Substitutions in a minibinder against a bacterial DUF4145 domain-containing protein

Target sequence: MNNFERTYFGDSIFSSIGRALTISTRFENGCKMLAVILGLKERPLFENEKKFNGFIKELYRKQLVKDIEKILNSKNDDGHFLHIARQSRNEIVHEFTRGLDAPIDLLPKDEIKNLDSRLIELVENISLGDLFISLILSRLTKEAIPNSQFINNYRNRILEWVMDRTE

Starting binder, 66 residues: KKLTDAELVFKMSDILEKKIFGGLSEEDKKFVQKGVDKIVNKAKKEAKEKGEPPAFFTEEQIKAFN

The two are predicted to dock like this:
Amino acid sequence: MNNFERTYFGDSIFSSIGRALTISTRFENGCKMLAVILGLKERPLFENEKKFNGFIKELYRKQLVKDIEKILNSKNDDGHFLHIARQSRNEIVHEFTRGLDAPIDLLPKDEIKNLDSRLIELVENISLGDLFISLILSRLTKEAIPNSQFINNYRNRILEWVMDRTE
Amino acid sequence: KKLTDAELVFKMSDILEKKIFGGLSEEDKKFVQKGVDKIVNKAKKEAKEKGEPPAFFTEEQIKAFN
């Protein structure tokens, strides 16, 4: 097996990584949307659509850490579940796939197990952040409000979806 | 004692909703809500064009998870 060689087992792992990236992107987009909404109360009146759209576009350019600081109205709380979700999303995007251009099938079994365990932990962290952001956005948009049973099962359902692989 | 996910996120969402609308006159609440509606409608339109769910819960998503 060579670098850039497609394998059945490798494809199954990459599908889980792709689903984890999907939840990561959902979380980030939700945070940006919420931070923009919070920004509206700081800049009261826009008389035309161009100025409004320009203001919104500028807010969407901010880094995710700044969006979460705005949501929390505090700086640098690495222990907060939203910052843990942000750090976990950053790992999915920037770190998790390093060296996977080599065939995953050639990794020692211990490293494959560690890969799965770490992906599970990252998804658990991200899905809690996503759950909160999705809930507040649903409340603000007058969409359906899920009950406690849905909310208490959400993270497990996302994790099952991410890790659901064909063998 | 550890909070359930529902206890945590309902509590946090109540606090945040108060931050968004708290201390605003009735006129300012209406203006903020108009901006919220604009942002939400844009997100729904973009999601529909892509054939994707929006970034918040909908009745269809809640049903699909049950």
């Amino acid at each position: 097996m060579n670098n850039f060689e497609r394998t059945y087992f490798g494809d199954s792992i990459f599908s889980s990584i792709g689903r984890a990236l999907t939840i990561s992107t959902r979380f980030e987009n939700g945070c940006k949307m919420l931070a923009v909404i919070l920004g509206l109360k700081e800049r009261p009146l826009f008389e035309n659509e161009k100025k409004f759209n320009g203001f919104i576009k500028e807010l969407y350019r901010k880094q995710l850490v700044k969006d979460i600081e705005k949501i929390l109205n505090s700086k640098n709380d690495d222990g907060h579940f939203l910052h843990i979700a942000r750090q976990s999303r950053n790992e999915i995007v920037h770190e998790f796939t390093r060296g996977l251009d080599a065939p995953i099938d050639l990794l020692p079994k211990d490293e494959i197990k560690n890969l799965d365990s770490r992906l599970i932990e990252l998804v658990e962290n991200i899905s809690l952040g996503d759950l909160f952001i999705s809930l507040i956005l649903s409340r603000l948009t007058k969409e359906a409000i899920p009950n406690s049973q849905f909310i208490n099962n959400y993270r497990n359902r996302i994790l099952e979806w991410v890790m659901d692989r064909t063998e | 004692k550890k909070l359930t996910d529902a206890e945590l996120v309902f509590k946090m969402s109540d606090i945040l909703e108060k931050k968004i609308f708290g201390g605003l006159s009735e006129e300012d609440k209406k203006f903020v809500q108009k901006g919220v509606d604009k942002i939400v409608n844009k997100a729904k339109k973009e999601a529909k064009e892509k054939g994707e769910p929006p970034a918040f819960f909908t009745e269809e998503q809640i049903k699909a998870f049950n």

The site on this DUF4145 domain-containing protein was largely helical and hydrophobic. The binder's first helix lay along target F132, L135 and I136, with salt bridges to R139 and R155. Its second helix covered target M33, I37 and L40, while the following loop and third helix reached F150 and Y154. All structures and outcomes here were computed, and none was measured in a lab.

The first step was G22Y, at a binder loop glycine that only grazed target K41. Predicted binding was essentially unchanged. The tyrosine also just brushed K41, so its ring apparently found little to bind.

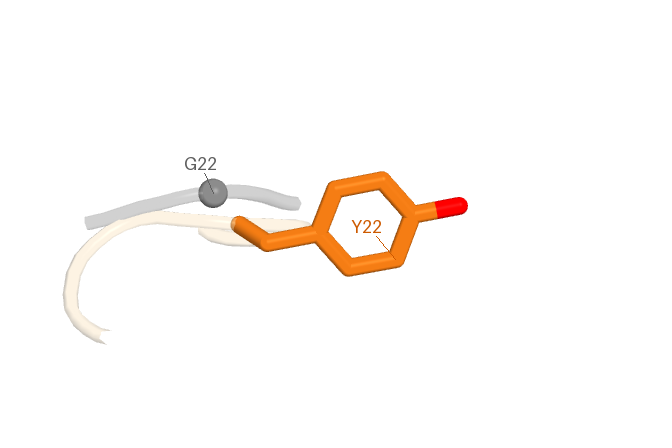
G22Y, with no target residue near enough to draw; close-ups show the old side chain in gray, the new in orange and target residues in blue. These views use one predicted model apiece and draw its polar contacts as dashes; some don't hold up in repeat predictions, and the text doesn't count them.

Next came D5K in the first helix, where the aspartate had a salt bridge to target R155 and a backbone hydrogen bond to N152. The variant was predicted to bind worse. Lysine rested against target L128 but kept neither interaction, which probably explained the decline. The aspartate stayed.

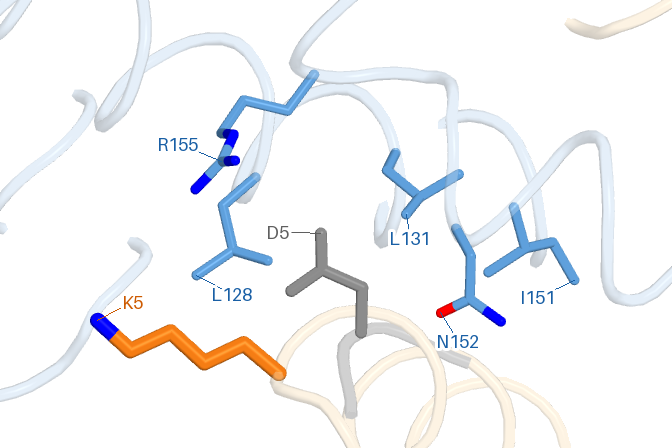
D5K with target L128, N152 and R155.

Q61M replaced a third-helix glutamine that lightly touched target R26 and F150. The calculation had no real preference. Methionine did settle against target R26 and Y154, but the added contact brought no evident benefit and was not kept.

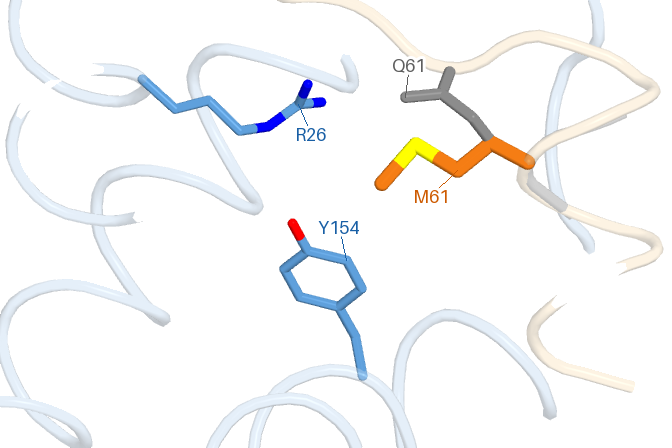
Q61M with target R26 and Y154.

D5E returned to the aspartate that engaged target N152 and R155. It was predicted to impair binding severely. Glutamate kept the salt bridge but lost the backbone hydrogen bond, and binder V9 and L16 lost contact with target I151 and L34, respectively. Charge alone was therefore not enough. Since both longer replacements lost the bond to N152, aspartate's short reach probably helped seat this end of the helix.

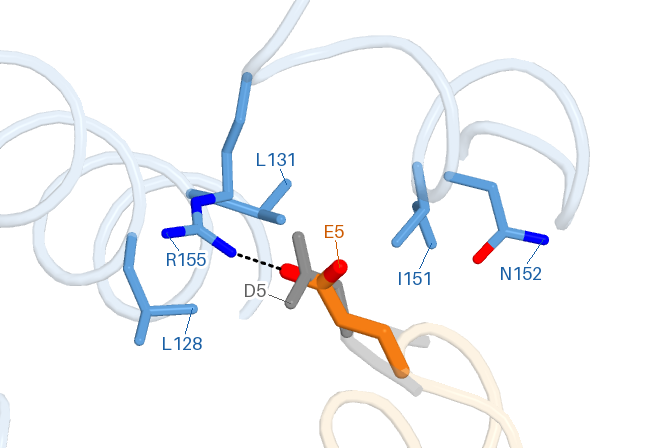
D5E with target I151, N152 and R155.

A6V changed the neighboring alanine, which sat against target S148 and I151 and hydrogen-bonded to N152 through the backbone. The calculation disfavored it. Valine retained only the I151 contact, and binder D5 also lost its bond to N152. A branched side chain was probably too bulky for so close an approach.

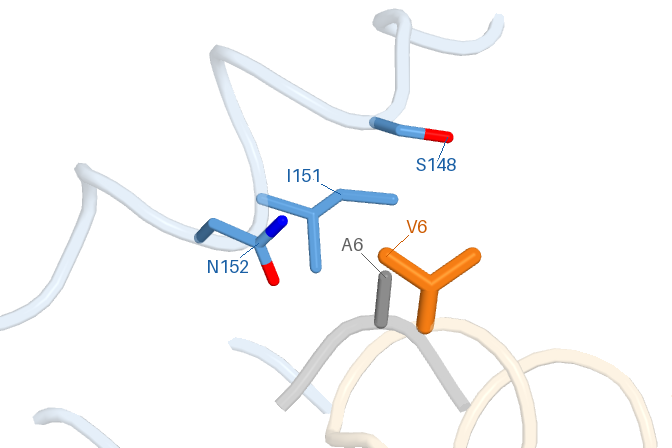
A6V with target S148, I151 and N152.

E52F altered a glutamate in the loop after the binder's second helix that had no lasting contact with the target. This design was predicted to bind better and became the best design so far. The phenylalanine had no lasting contact either. Elsewhere, binder M12, K19 and I20 gained contacts with target F81, L38 and I37, respectively, while some others disappeared. The effect may have been indirect, but the contacts did not explain it.

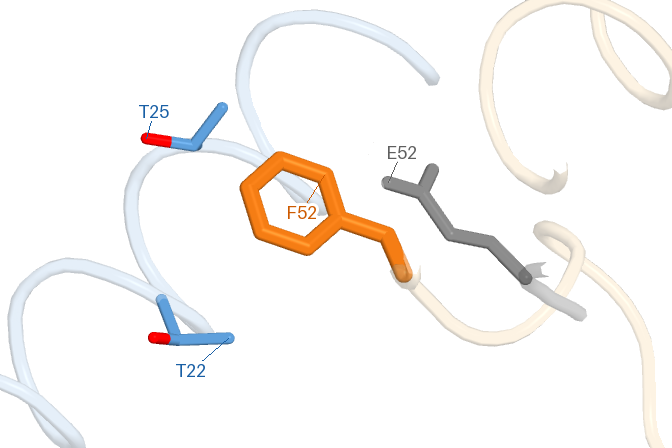
E52F with target T22 and T25.

On the E52F background, F65D removed a third-helix ring that lay against target F150, Y154 and R157. Predicted binding stayed about level. Aspartate touched target F150 and N147, with a backbone hydrogen bond to the latter, suggesting that this end of the binder could settle in more than one way. The phenylalanine remained.

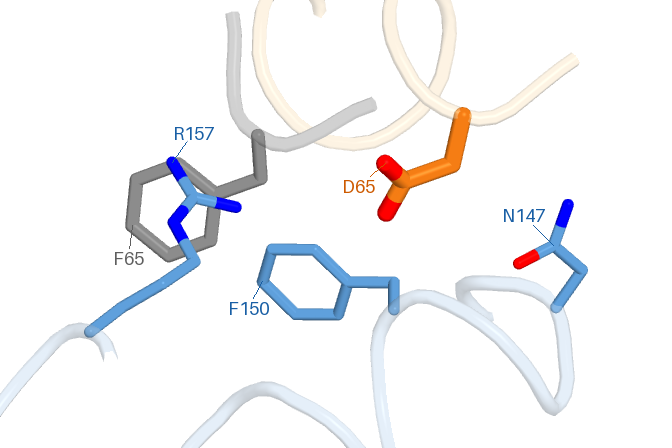
F65D with target N147, F150 and R157, the old binder overlaid on the new pose.

G35Y put a ring on the second helix, where glycine had made only glancing contact with target L40 and F52. It was neither favored nor disfavored by the calculation. Tyrosine fitted against target L40, F52 and I56, but binder K38 lost target F52 and binder I39 lost I56. The ring seemed largely to take over its neighbors' contacts, and it was not carried forward.

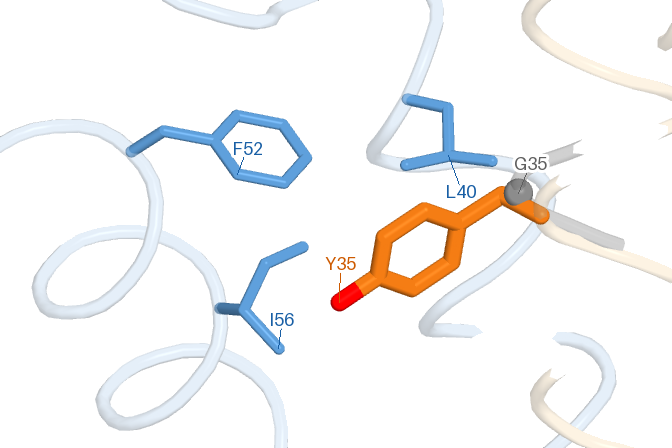
G35Y with target L40, F52 and I56.

F57M changed a loop residue nestled among target S134, L135, P146, F150 and Y154. The prediction hardly moved. Methionine reached target Y154, I158 and W161, with a backbone hydrogen bond to Y154, while binder F56 picked up L135 and P146. That rearrangement plausibly compensated for the missing ring. The best design so far stood.

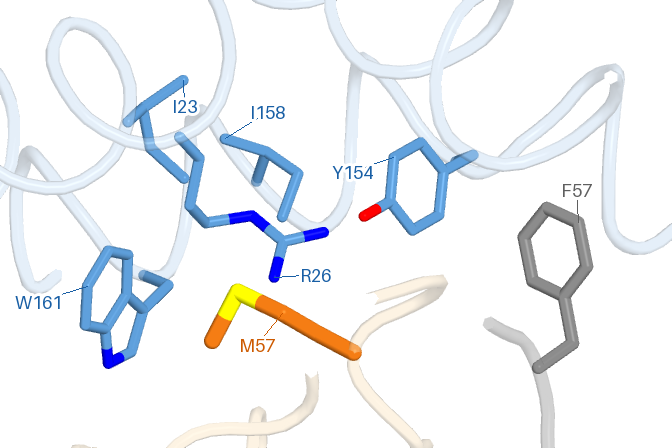
F57M with target Y154, I158 and W161, the old binder overlaid on the new pose.

The next step, V40P, replaced a second-helix valine in contact with target T141. It was predicted to bind far worse. Proline still touched T141, but binder Q33 lost its hydrogen bond to the backbone of target L140, and first-helix contacts with L38 and F132 disappeared. Proline cannot donate a helical backbone hydrogen bond, so it likely distorted the helix.

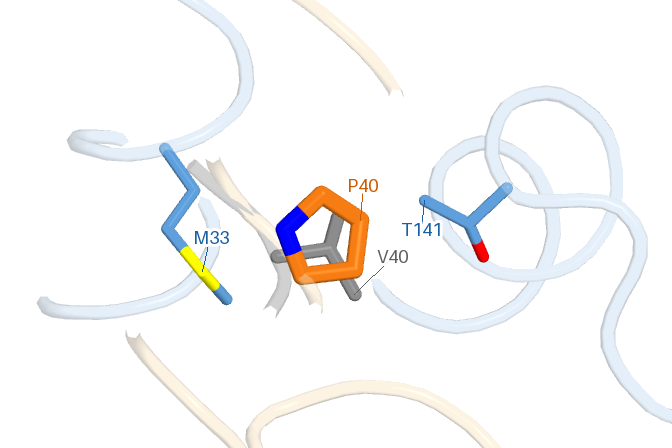
V40P with target M33 and T141.

L24F enlarged a leucine that leaned on target K41 from the loop between the first two helices. The calculation strongly disfavored the substitution. Phenylalanine still met K41, but binder G22 lost its backbone hydrogen bond to that residue, and binder I20 and F21 came away from target I37 and L140, respectively. The rigid ring may have pushed this turn out of position.

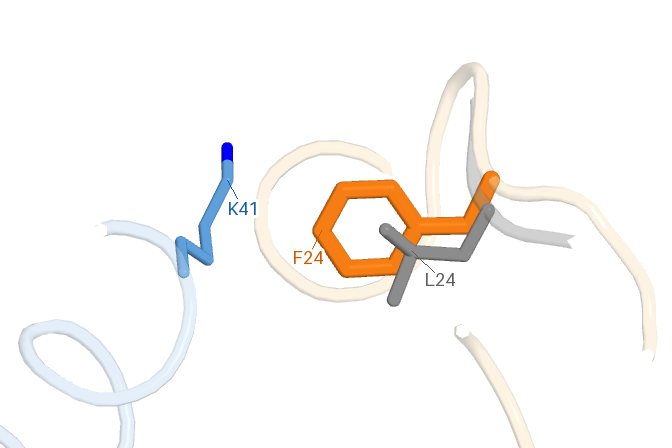
L24F with target K41.

A43Y enlarged a second-helix alanine that touched target M33. It was predicted to improve binding, making E52F/A43Y the best design so far. Tyrosine kept M33 as its partner, while binder D5, V32 and I39 gained contacts with target L128, L40 and F52, respectively. The ring may have covered the methionine more fully and helped the binder settle against the hydrophobic surface.

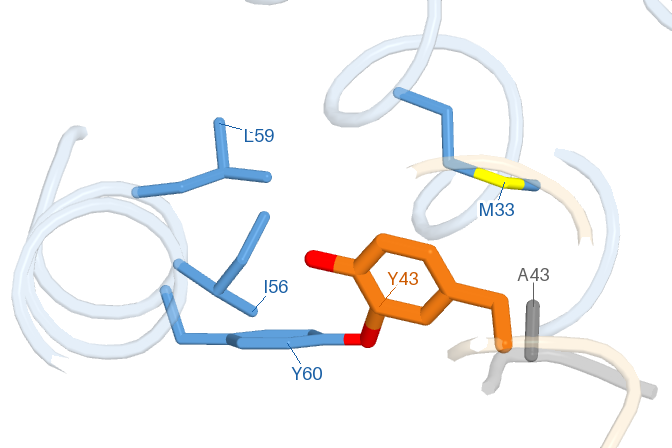
A43Y with target M33, I56, L59 and Y60.

F65D was then tried on E52F/A43Y, where the ring contacted target F150 and R157. Again, predicted binding was much the same. Aspartate stayed against F150 and this time formed a salt bridge with R157. Polar interactions could apparently stand in for the ring on either background, though without advantage, so binder F65 stayed.

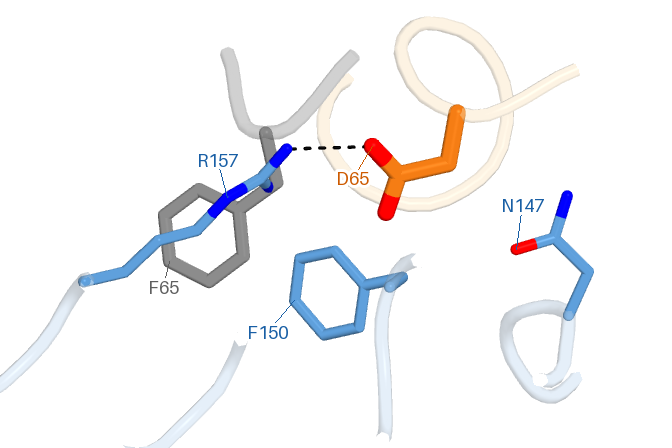
F65D with target N147, F150 and R157, the old binder overlaid on the new pose.

D37N neutralized a second-helix aspartate that skimmed target L140 and T141. The calculation was indifferent, and the aspartate was retained. Asparagine made the same marginal contacts, suggesting that the charge mattered little here.

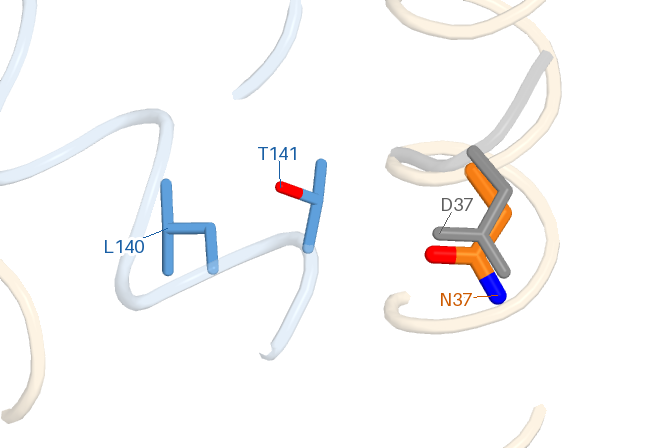
D37N with target L140 and T141.

A55F substituted a loop alanine that scarcely reached target E143. Binding was predicted to suffer. Phenylalanine found target G30 and L137, but binder F57 lost target S138 and binder D5 lost L128. Making room for the ring may have shifted the binder at a cost greater than the gain.

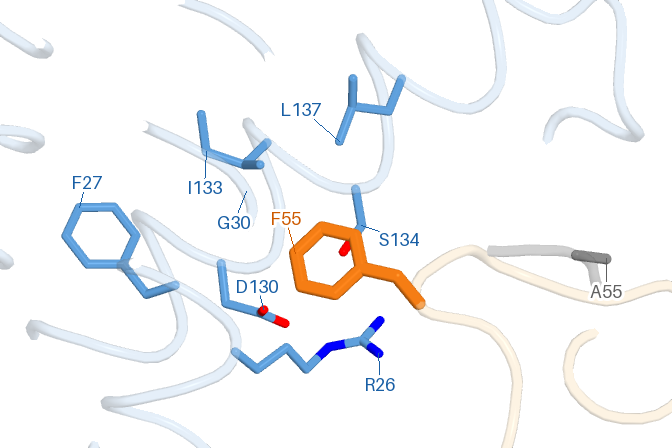
A55F with target R26, G30 and L137, the old binder overlaid on the new pose.

L16V shortened a first-helix leucine lodged against target L34, I71 and F132. It made no appreciable difference to predicted binding and was not kept. Valine held L34 and F132 but no longer reached I71, whose backbone instead accepted a hydrogen bond from binder K19. The remaining hydrophobic contact seemed sufficient.

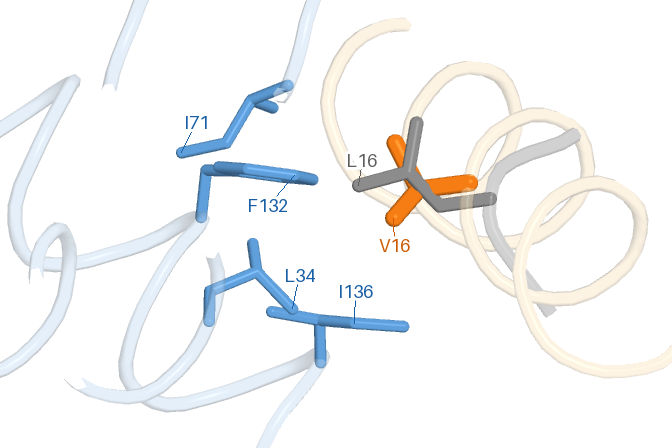
L16V with target L34, I71 and F132.

The best design overall was E52F/A43Y, which had a confidently modelled interface and was predicted to bind far better than the start.

Final binder: KKLTDAELVFKMSDILEKKIFGGLSEEDKKFVQKGVDKIVNKYKKEAKEKGFPPAFFTEEQIKAFN

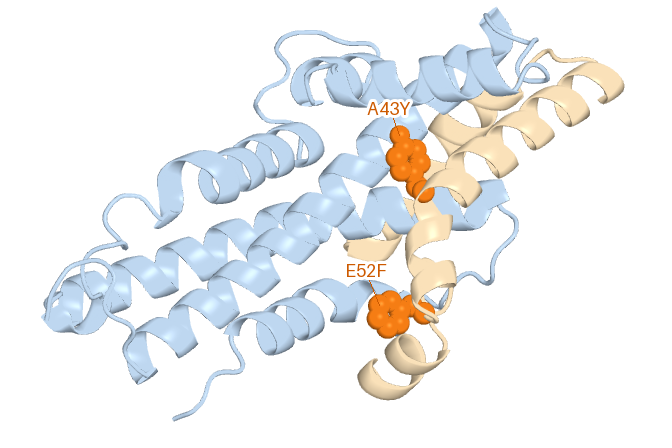
The final complex, with the target in pale blue, the binder in pale orange and the E52F and A43Y side chains as orange spheres.

For this target, the predictions favored a broad hydrophobic face with well-placed polar anchors. Binder V9, F10, M12, L16 and I20 covered the surface around target L34, L38, F132 and L135. Binder V36 and I39 covered target I37 and its neighbors, and binder F56 and F57 spanned target M33 to Y154. Binder D14 and E17 paired with target R139. Most of these were never varied, so their importance is inferred from contacts alone.

Among the tested binder positions, the calculation favored aspartate at 5 for target N152 and R155, a small alanine at 6, leucine over phenylalanine at 24, and valine over proline at 40. It preferred tyrosine at 43, against target M33, and phenylalanine at 52, for unclear reasons. Valine at 16, methionine at 57 and aspartate at 65 were tolerated. The predictions argued against longer side chains at 5, added bulk at 6, 24 or 55, and proline at 40. New contacts alone, as at 35 and 61, were no guarantee of better predicted binding.